Biochemist: The target is acyl carrier protein (ACP) from Micromonospora: MAEVVTRMAALLARVLEDPALAQEVTADTNLLLDLGIDSLHMITFLLAVEEEFDVEIDFESLDSIHLESVKAFCHFALDGDGR

The starting binder is a nanobody: AVQLQASGGGFVQPGGSLRLSCAASGFDFSVSDMGWFRQAPGKEREFVSSIMPLINITNYADSVKGRFTISRDNSKNTVYLQMNSLRAEDTATYYCAKLEGASPSPDNAYWGQGTQVTVSS

Predicted complex (target, then binder):
């Protein structure tokens, strides 16, 4: 979990062009409200996650509850369809 | 220029309902993130709800979840806020915003004129 959160933080820092996020993002960070990701950056982040972790994210199932924390997002993106 | 016109406010008893509308122009509405904020006297403007059309996500402040519903109609360039089960603490001026991110910060948005919602018995 800690390594996965660190990798997610690095992706968010790159996508949002804010290097400080690599150290500020935690498992409890809310992707929408704490980071303020707009729709275009969210799509870019989702695609970056698919590439980084070699997974296919079900964009049609994505909902705000999956974005309320980095931990919830990791469970949605990596555990539910983790192949 | 970005233009936002919020309307639909009024007086309502606790437990009542109101529907706010926000007519938008001056930008590409169909792809723009939109939101509602509110401000009570003596308080900072606070996030209420947002709608993000490109990823089909809506978001709500905890204080309004389950009671408020944001929606949009691209043919009318209009965002709506359906407010049910209204409480006295929902009394505020409500503002429609074009968001430049999902952030609850009022500094990342273009604002229209507000519409007053007053919930009182």
């Amino acid at each position: 979990m800690a390594e996965v959160v660190t990798r997610m933080a690095a992706l968010l820092a790159r996508v949002l062009e804010d290097p400080a996020l690599a150290q500020e993002v935690t498992a409890d960070t809310n992707l929408l409200l704490d980071l303020g990701i707009d729709s275009l950056h969210m799509i870019t982040f989702l695609l970056a996650v698919e590439e980084e972790f070699d997974v296919e994210i079900d964009f049609e199932s994505l909902d705000s509850i999956h974005l309320e924390s980095v931990k919830a997002f990791c469970h949605f993106a990596l555990d539910g369809d983790g192949r | 220029a970005v233009q936002l016109q919020a309307s639909g406010g009024g007086f309502v008893q606790p437990g009542g309902s109101l529907r706010l509308s926000c007519a938008a122009s001056g930008f590409d509405f169909s792809v723009s993130d939109m939101g509602w904020f509110r401000q009570a006297p003596g308080k900072e403007r606070e996030f209420v709800s947002s709608i993000m059309p490109l990823i089909n996500i809506t978001n709500y402040a905890d204080s309004v979840k389950g009671r408020f519903t944001i929606s949009r109609d691209n043919s009318k360039n209009t965002v709506y806020l359906q407010m049910n089960s209204l409480r006295a603490e929902d009394t505020a001026t409500y503002y429609c915003a074009k968001l430049e991110g999902a952030s609850p910060s009022p500094d990342n948005a273009y604002w229209g004129q507000g519409t007053q919602v007053t919930v009182s018995s």

Where does it sit?

Structural biologist: On a largely helical surface, where the target's G36, I37, D38 and S39 are flanked by hydrophobic residues, including L32, L33, M42, I43, L46, F59 and L62. Numbering is sequential along each chain, without an antibody scheme. All structures and binding outcomes here are computed predictions, not experimental findings.

Biochemist: Taking that nanobody as the working design, is I55F bad news for binding?

Structural biologist: Yes, it is predicted to be. I55, in CDR2, rests against the target's M42 and I43. The mutant has no reliable pose, so I can only infer that the ring fits poorly in this setting.

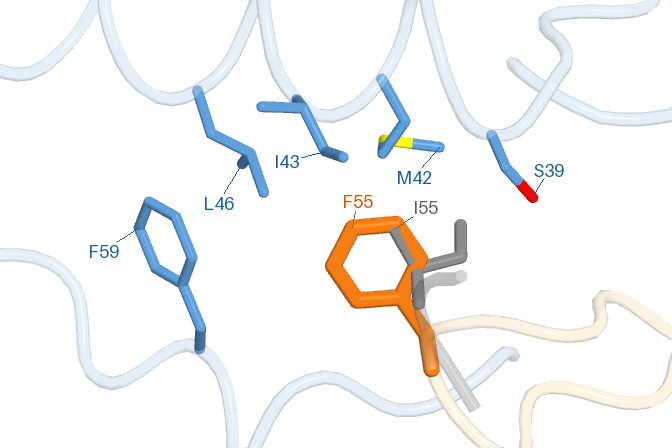
I55F near target S39, M42, I43, L46 and F59, with the old side chain gray, the new one orange and target residues blue. Here and below, any dashes link polar atoms that lie close in one sampled model; only those that persist from model to model count as bonds in the text.

Biochemist: Rank L54I+E100R+A102V against the working design.

Structural biologist: The working design is predicted to bind more strongly. Its L54 touches target S39, A102 makes backbone hydrogen bonds with target G36 and I37, and E100 has no steady partner. The mutant cannot be placed confidently, and no single substitution can be blamed.

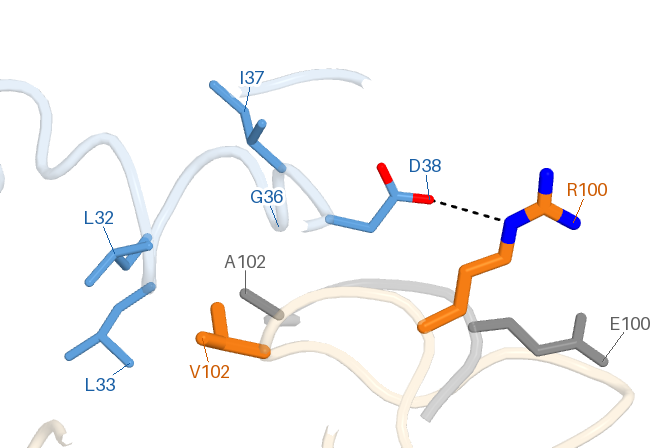
A102V and E100R near target L32, L33 and G36 to D38.

Biochemist: What is the expected outcome of S103W?

Structural biologist: Likely comparable binding. S103, in CDR3, only grazes target G36. Tryptophan lies against target L32, L33 and G36 and adds a backbone hydrogen bond to G36, but these extra contacts bring no evident gain.

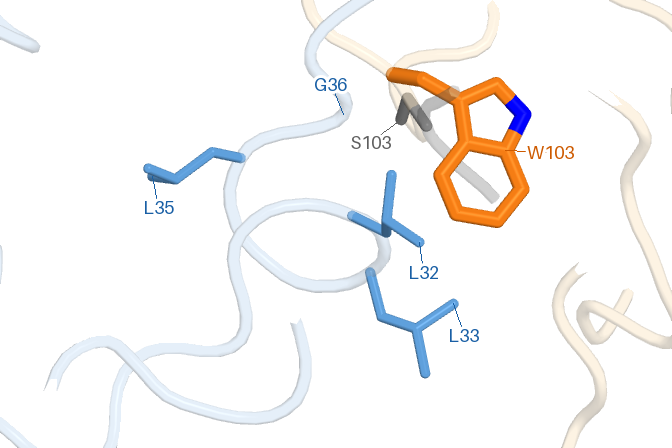
S103W beside target L32, L33, L35 and G36.

Biochemist: Is S103R bad news?

Structural biologist: Neither good nor bad, by prediction. Where serine brushes target G36, arginine forms a salt bridge with target D18 and leans on L35. The cost of ordering a long, charged side chain may offset that.

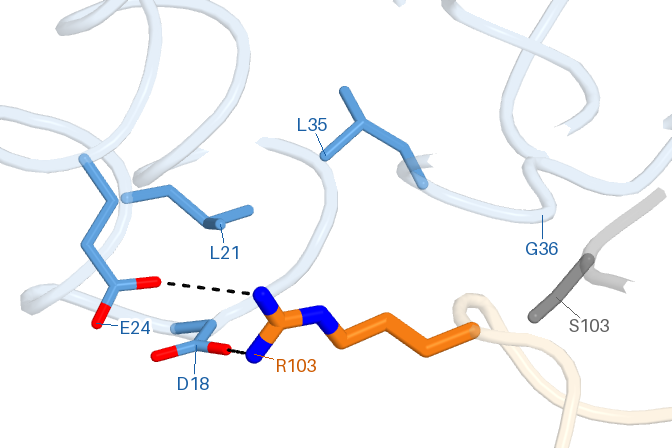
S103R with target D18, L21, E24, L35 and G36, the old binder overlaid on the new pose.

Biochemist: Which binds more strongly, M52G+L54V+E100R or the working design?

Structural biologist: The working design, in the model. Its M52 lies against target L32 and D38, and L54 against target S39, while E100 makes no lasting contact. Shortening both CDR2 side chains may remove support, but the mutant has no dependable pose to check.

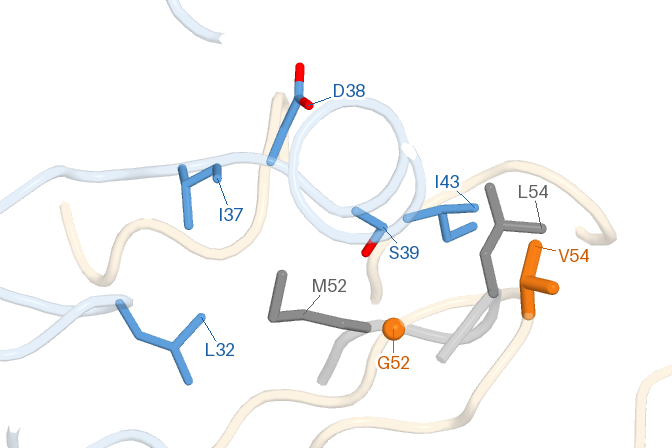
M52G and L54V near target L32, I37, D38, S39 and I43.

Biochemist: What do you expect from M52Q?

Structural biologist: Likely impaired binding, with an uncertain pose. Glutamine is about as long as methionine, but its polar amide may be a poorer neighbour for the target's L32.

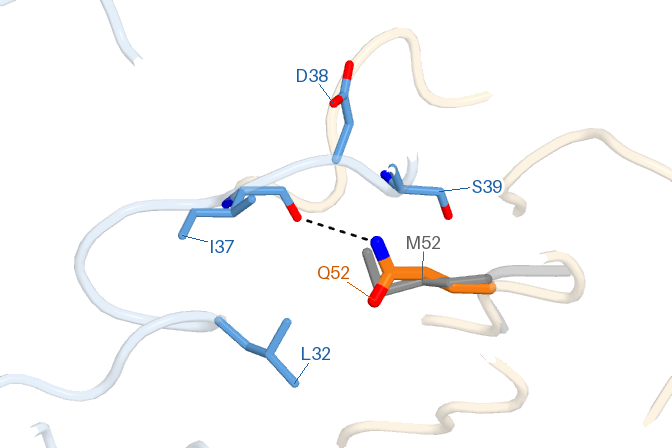
M52Q beside target L32, I37, D38 and S39.

Biochemist: Is G101Y bad news?

Structural biologist: No, it is predicted to be neutral. G101, in CDR3, skims target G36 and D38. The mutant's placement is unresolved, so contacts cannot explain the tolerance.

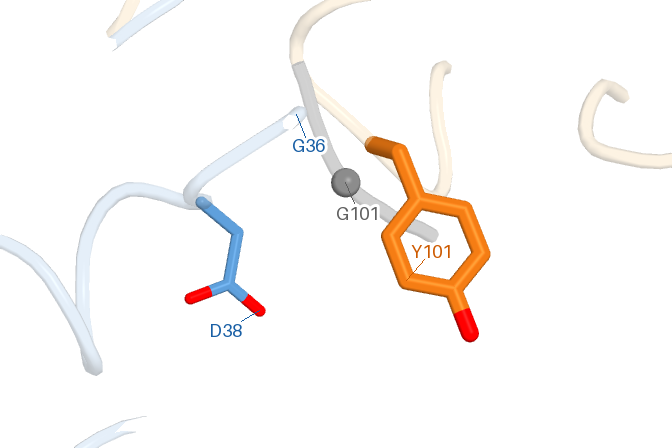
G101Y near target G36 and D38.

Biochemist: Rank N59D+S103A+P104G against the working design.

Structural biologist: They look equivalent in the model. Binder position 59 keeps target L32 and adds S64. Positions 103 and 104 let go of target G36 and L33, and binder M52 loses target D38. Those contacts may be dispensable, or the changes may cancel.

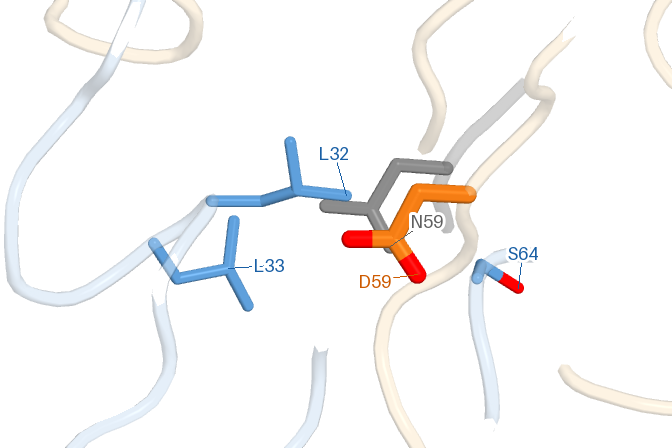
N59D beside target L32, L33 and S64.

Biochemist: What is the expected outcome of L54W+N59D+G101A?

Structural biologist: Likely impaired binding. The original residues meet target S39, L32 and, faintly, G36 and D38, respectively. Tryptophan might crowd the site, but with three substitutions and no trustworthy pose, the cause stays open.

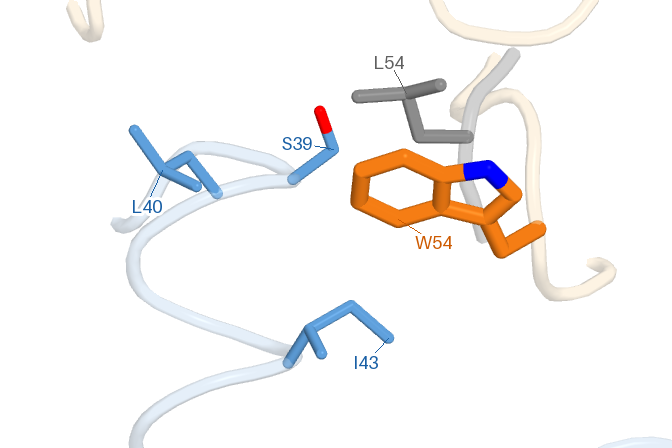
L54W near target S39, L40 and I43.

Biochemist: Is P53A+A102G+N108Y bad news?

Structural biologist: Neither good nor bad, as modelled. Binder position 53 still grazes target S39, and 108 still lacks a steady partner. G102 loses the backbone hydrogen bonds to target G36 and I37. Meanwhile, binder I57 gains target L67 and binder M52 loses target L32, so the effects may balance.

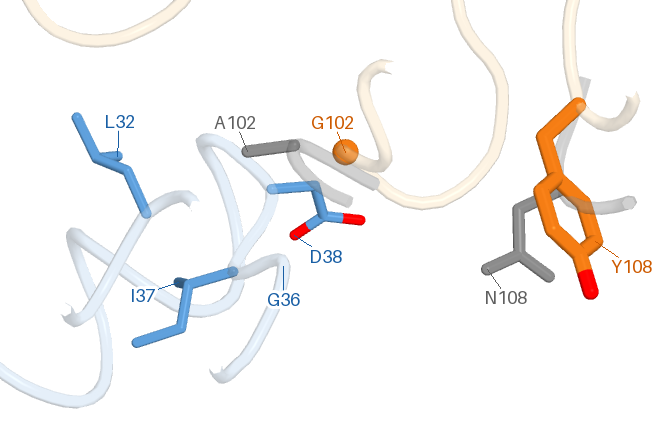
A102G and N108Y with target L32, G36, I37 and D38.

Biochemist: Which binds more strongly, D33L or the working design?

Structural biologist: The working design, still the starting sequence, is predicted to. Its D33, in CDR1, hydrogen bonds to both the backbone and side chain of target S39. Leucine's side chain can do neither, which may be why the mutant finds no convincing pose.

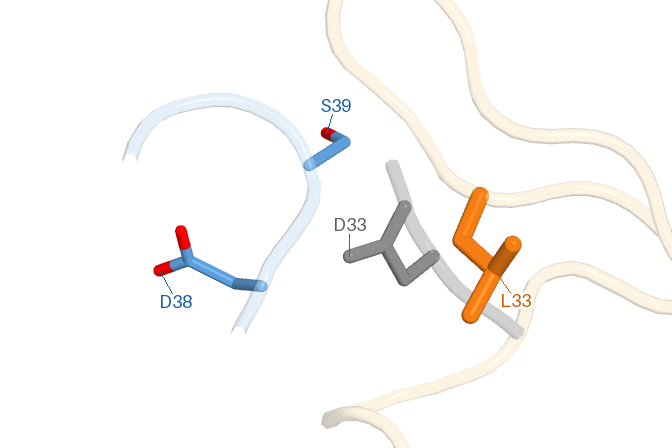
D33L beside target D38 and S39.

Biochemist: What do you expect from P53G+S103I+P104T?

Structural biologist: Likely improved binding, and this becomes the working design. G53 still grazes target S39, and T104 keeps proline's contact with target L33. I103 replaces serine's faint touch with a backbone hydrogen bond to target G36 and packing against G36 and D38.

CDR2 contacts shift too: M52 trades target L32 for M42, L54 gains target I43, and I57 gains target L32. Both loops may seat better, though no substitution can take the credit alone.

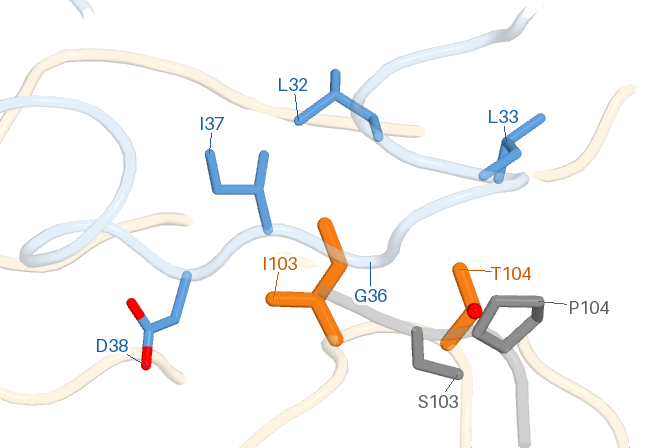
S103I and P104T beside target L32, L33 and G36 to D38.

Biochemist: On that background, is D33G bad news?

Structural biologist: Yes, very bad news for predicted binding. Glycine removes a like-charge encounter with target D38, but also both hydrogen bonds to target S39, and no clear pose emerges. Together with D33L, this suggests the bonds outweigh the repulsion.

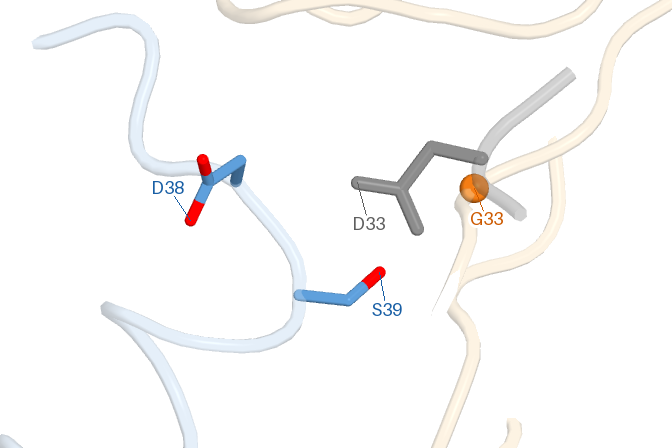
D33G beside target D38 and S39.

Biochemist: Rank N59V against the working design.

Structural biologist: The mutant is predicted to bind far more strongly, and is carried forward. Both residues at this CDR2 position touch target L32 and L33, but valine plausibly suits two leucines better than a polar amide that must shed water. Binder I103 also gains target I37, while framework F47 loses target L33.

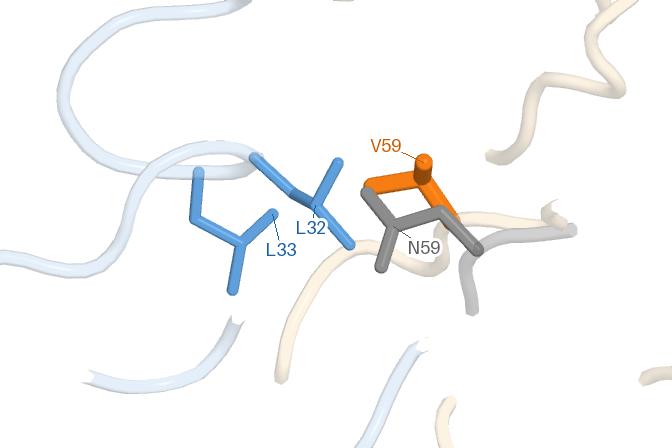
N59V beside target L32 and L33.

Biochemist: What is the expected outcome of A102Y?

Structural biologist: Likely impaired binding, so alanine stays. Both side chains rest on target G36, and the contacts do not explain the loss.

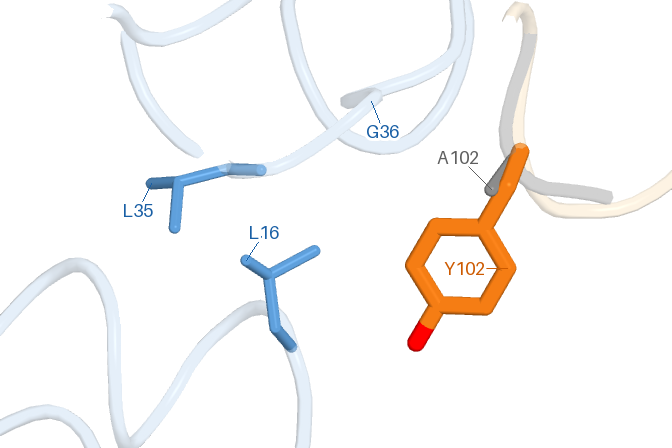
A102Y near target L16, L35 and G36.

Biochemist: Is I55F bad news for the current working design?

Structural biologist: No, it is predicted to be good news, and is kept. Here I55 only skims target S39, L46, F59 and L62, whereas phenylalanine settles against all four, plus M42 and I43. The backbones of binder G53 and L54 gain hydrogen bonds to target S39, which binder M52 stops touching. Since the same substitution hurts the starting design, the intervening changes presumably let the ring reach into this hydrophobic patch.

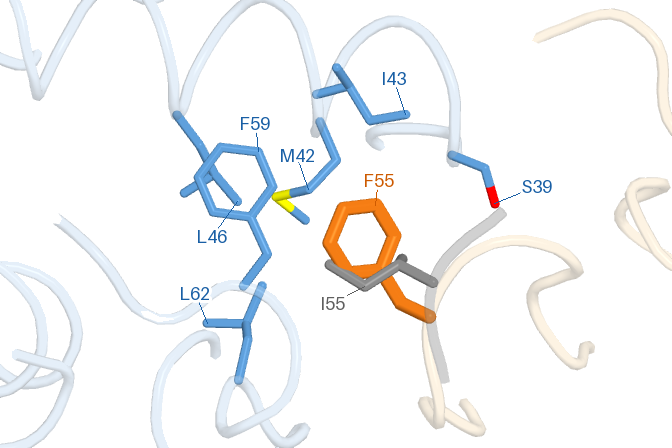
I55F among target S39, M42, I43, L46, F59 and L62.

Biochemist: Which binds more strongly, F55I+G101F+I103S or the working design?

Structural biologist: The working design, by a wide predicted margin. I55 retains only target M42, F101 merely brushes target D38 and H41, and S103 keeps its backbone bond to target G36 but loses isoleucine's packing. Binder G53 loses its bond to target S39 and A102 its contact with target G36, although M52 regains S39. Lost packing in both loops is a plausible cause, but the individual effects are not separable.

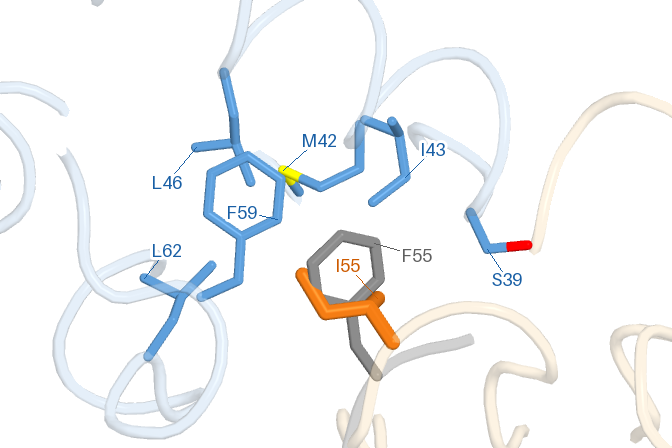
F55I among target S39, M42, I43, L46, F59 and L62.

Biochemist: Which design comes out best overall?

Structural biologist: The one carrying P53G+I55F+N59V+S103I+P104T, with a confidently modelled interface and far better predicted binding than the start: AVQLQASGGGFVQPGGSLRLSCAASGFDFSVSDMGWFRQAPGKEREFVSSIMGLFNITVYADSVKGRFTISRDNSKNTVYLQMNSLRAEDTATYYCAKLEGAITSPDNAYWGQGTQVTVSS

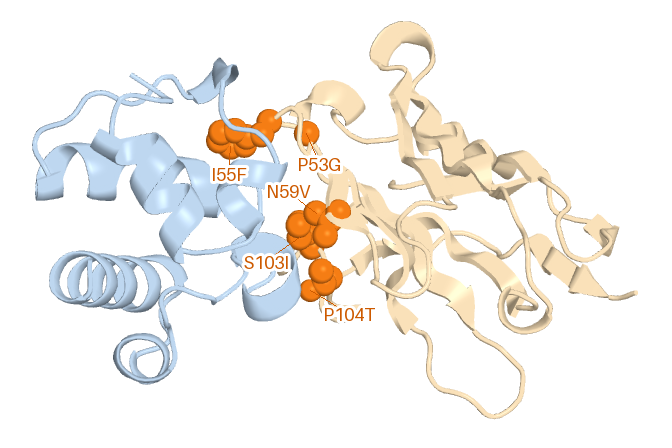
The final complex, with the target pale blue, the binder pale orange and side chains that differ from the start as orange spheres.

Biochemist: So what does this target want from a binder?

Structural biologist: The predictions favor hydrogen bonds to target S39, surrounded by hydrophobic packing. Binder D33 and the backbones of G53 and L54 supply the bonds. A small hydrophobic residue at binder position 59 suits target L32 and L33, and phenylalanine at 55 covers the patch around target M42, I43 and L46, though it helps only after the other retained changes. Binder M52, L54 and I57 add nonpolar support, and I103, favored as part of a set with G53 and T104, lies along target G36 to D38.

They argue against removing the hydrogen-bonding side chain at binder position 33, putting polar glutamine at 52 or bulky tyrosine at 102, and assuming that extra contacts from tryptophan or arginine at 103 must help.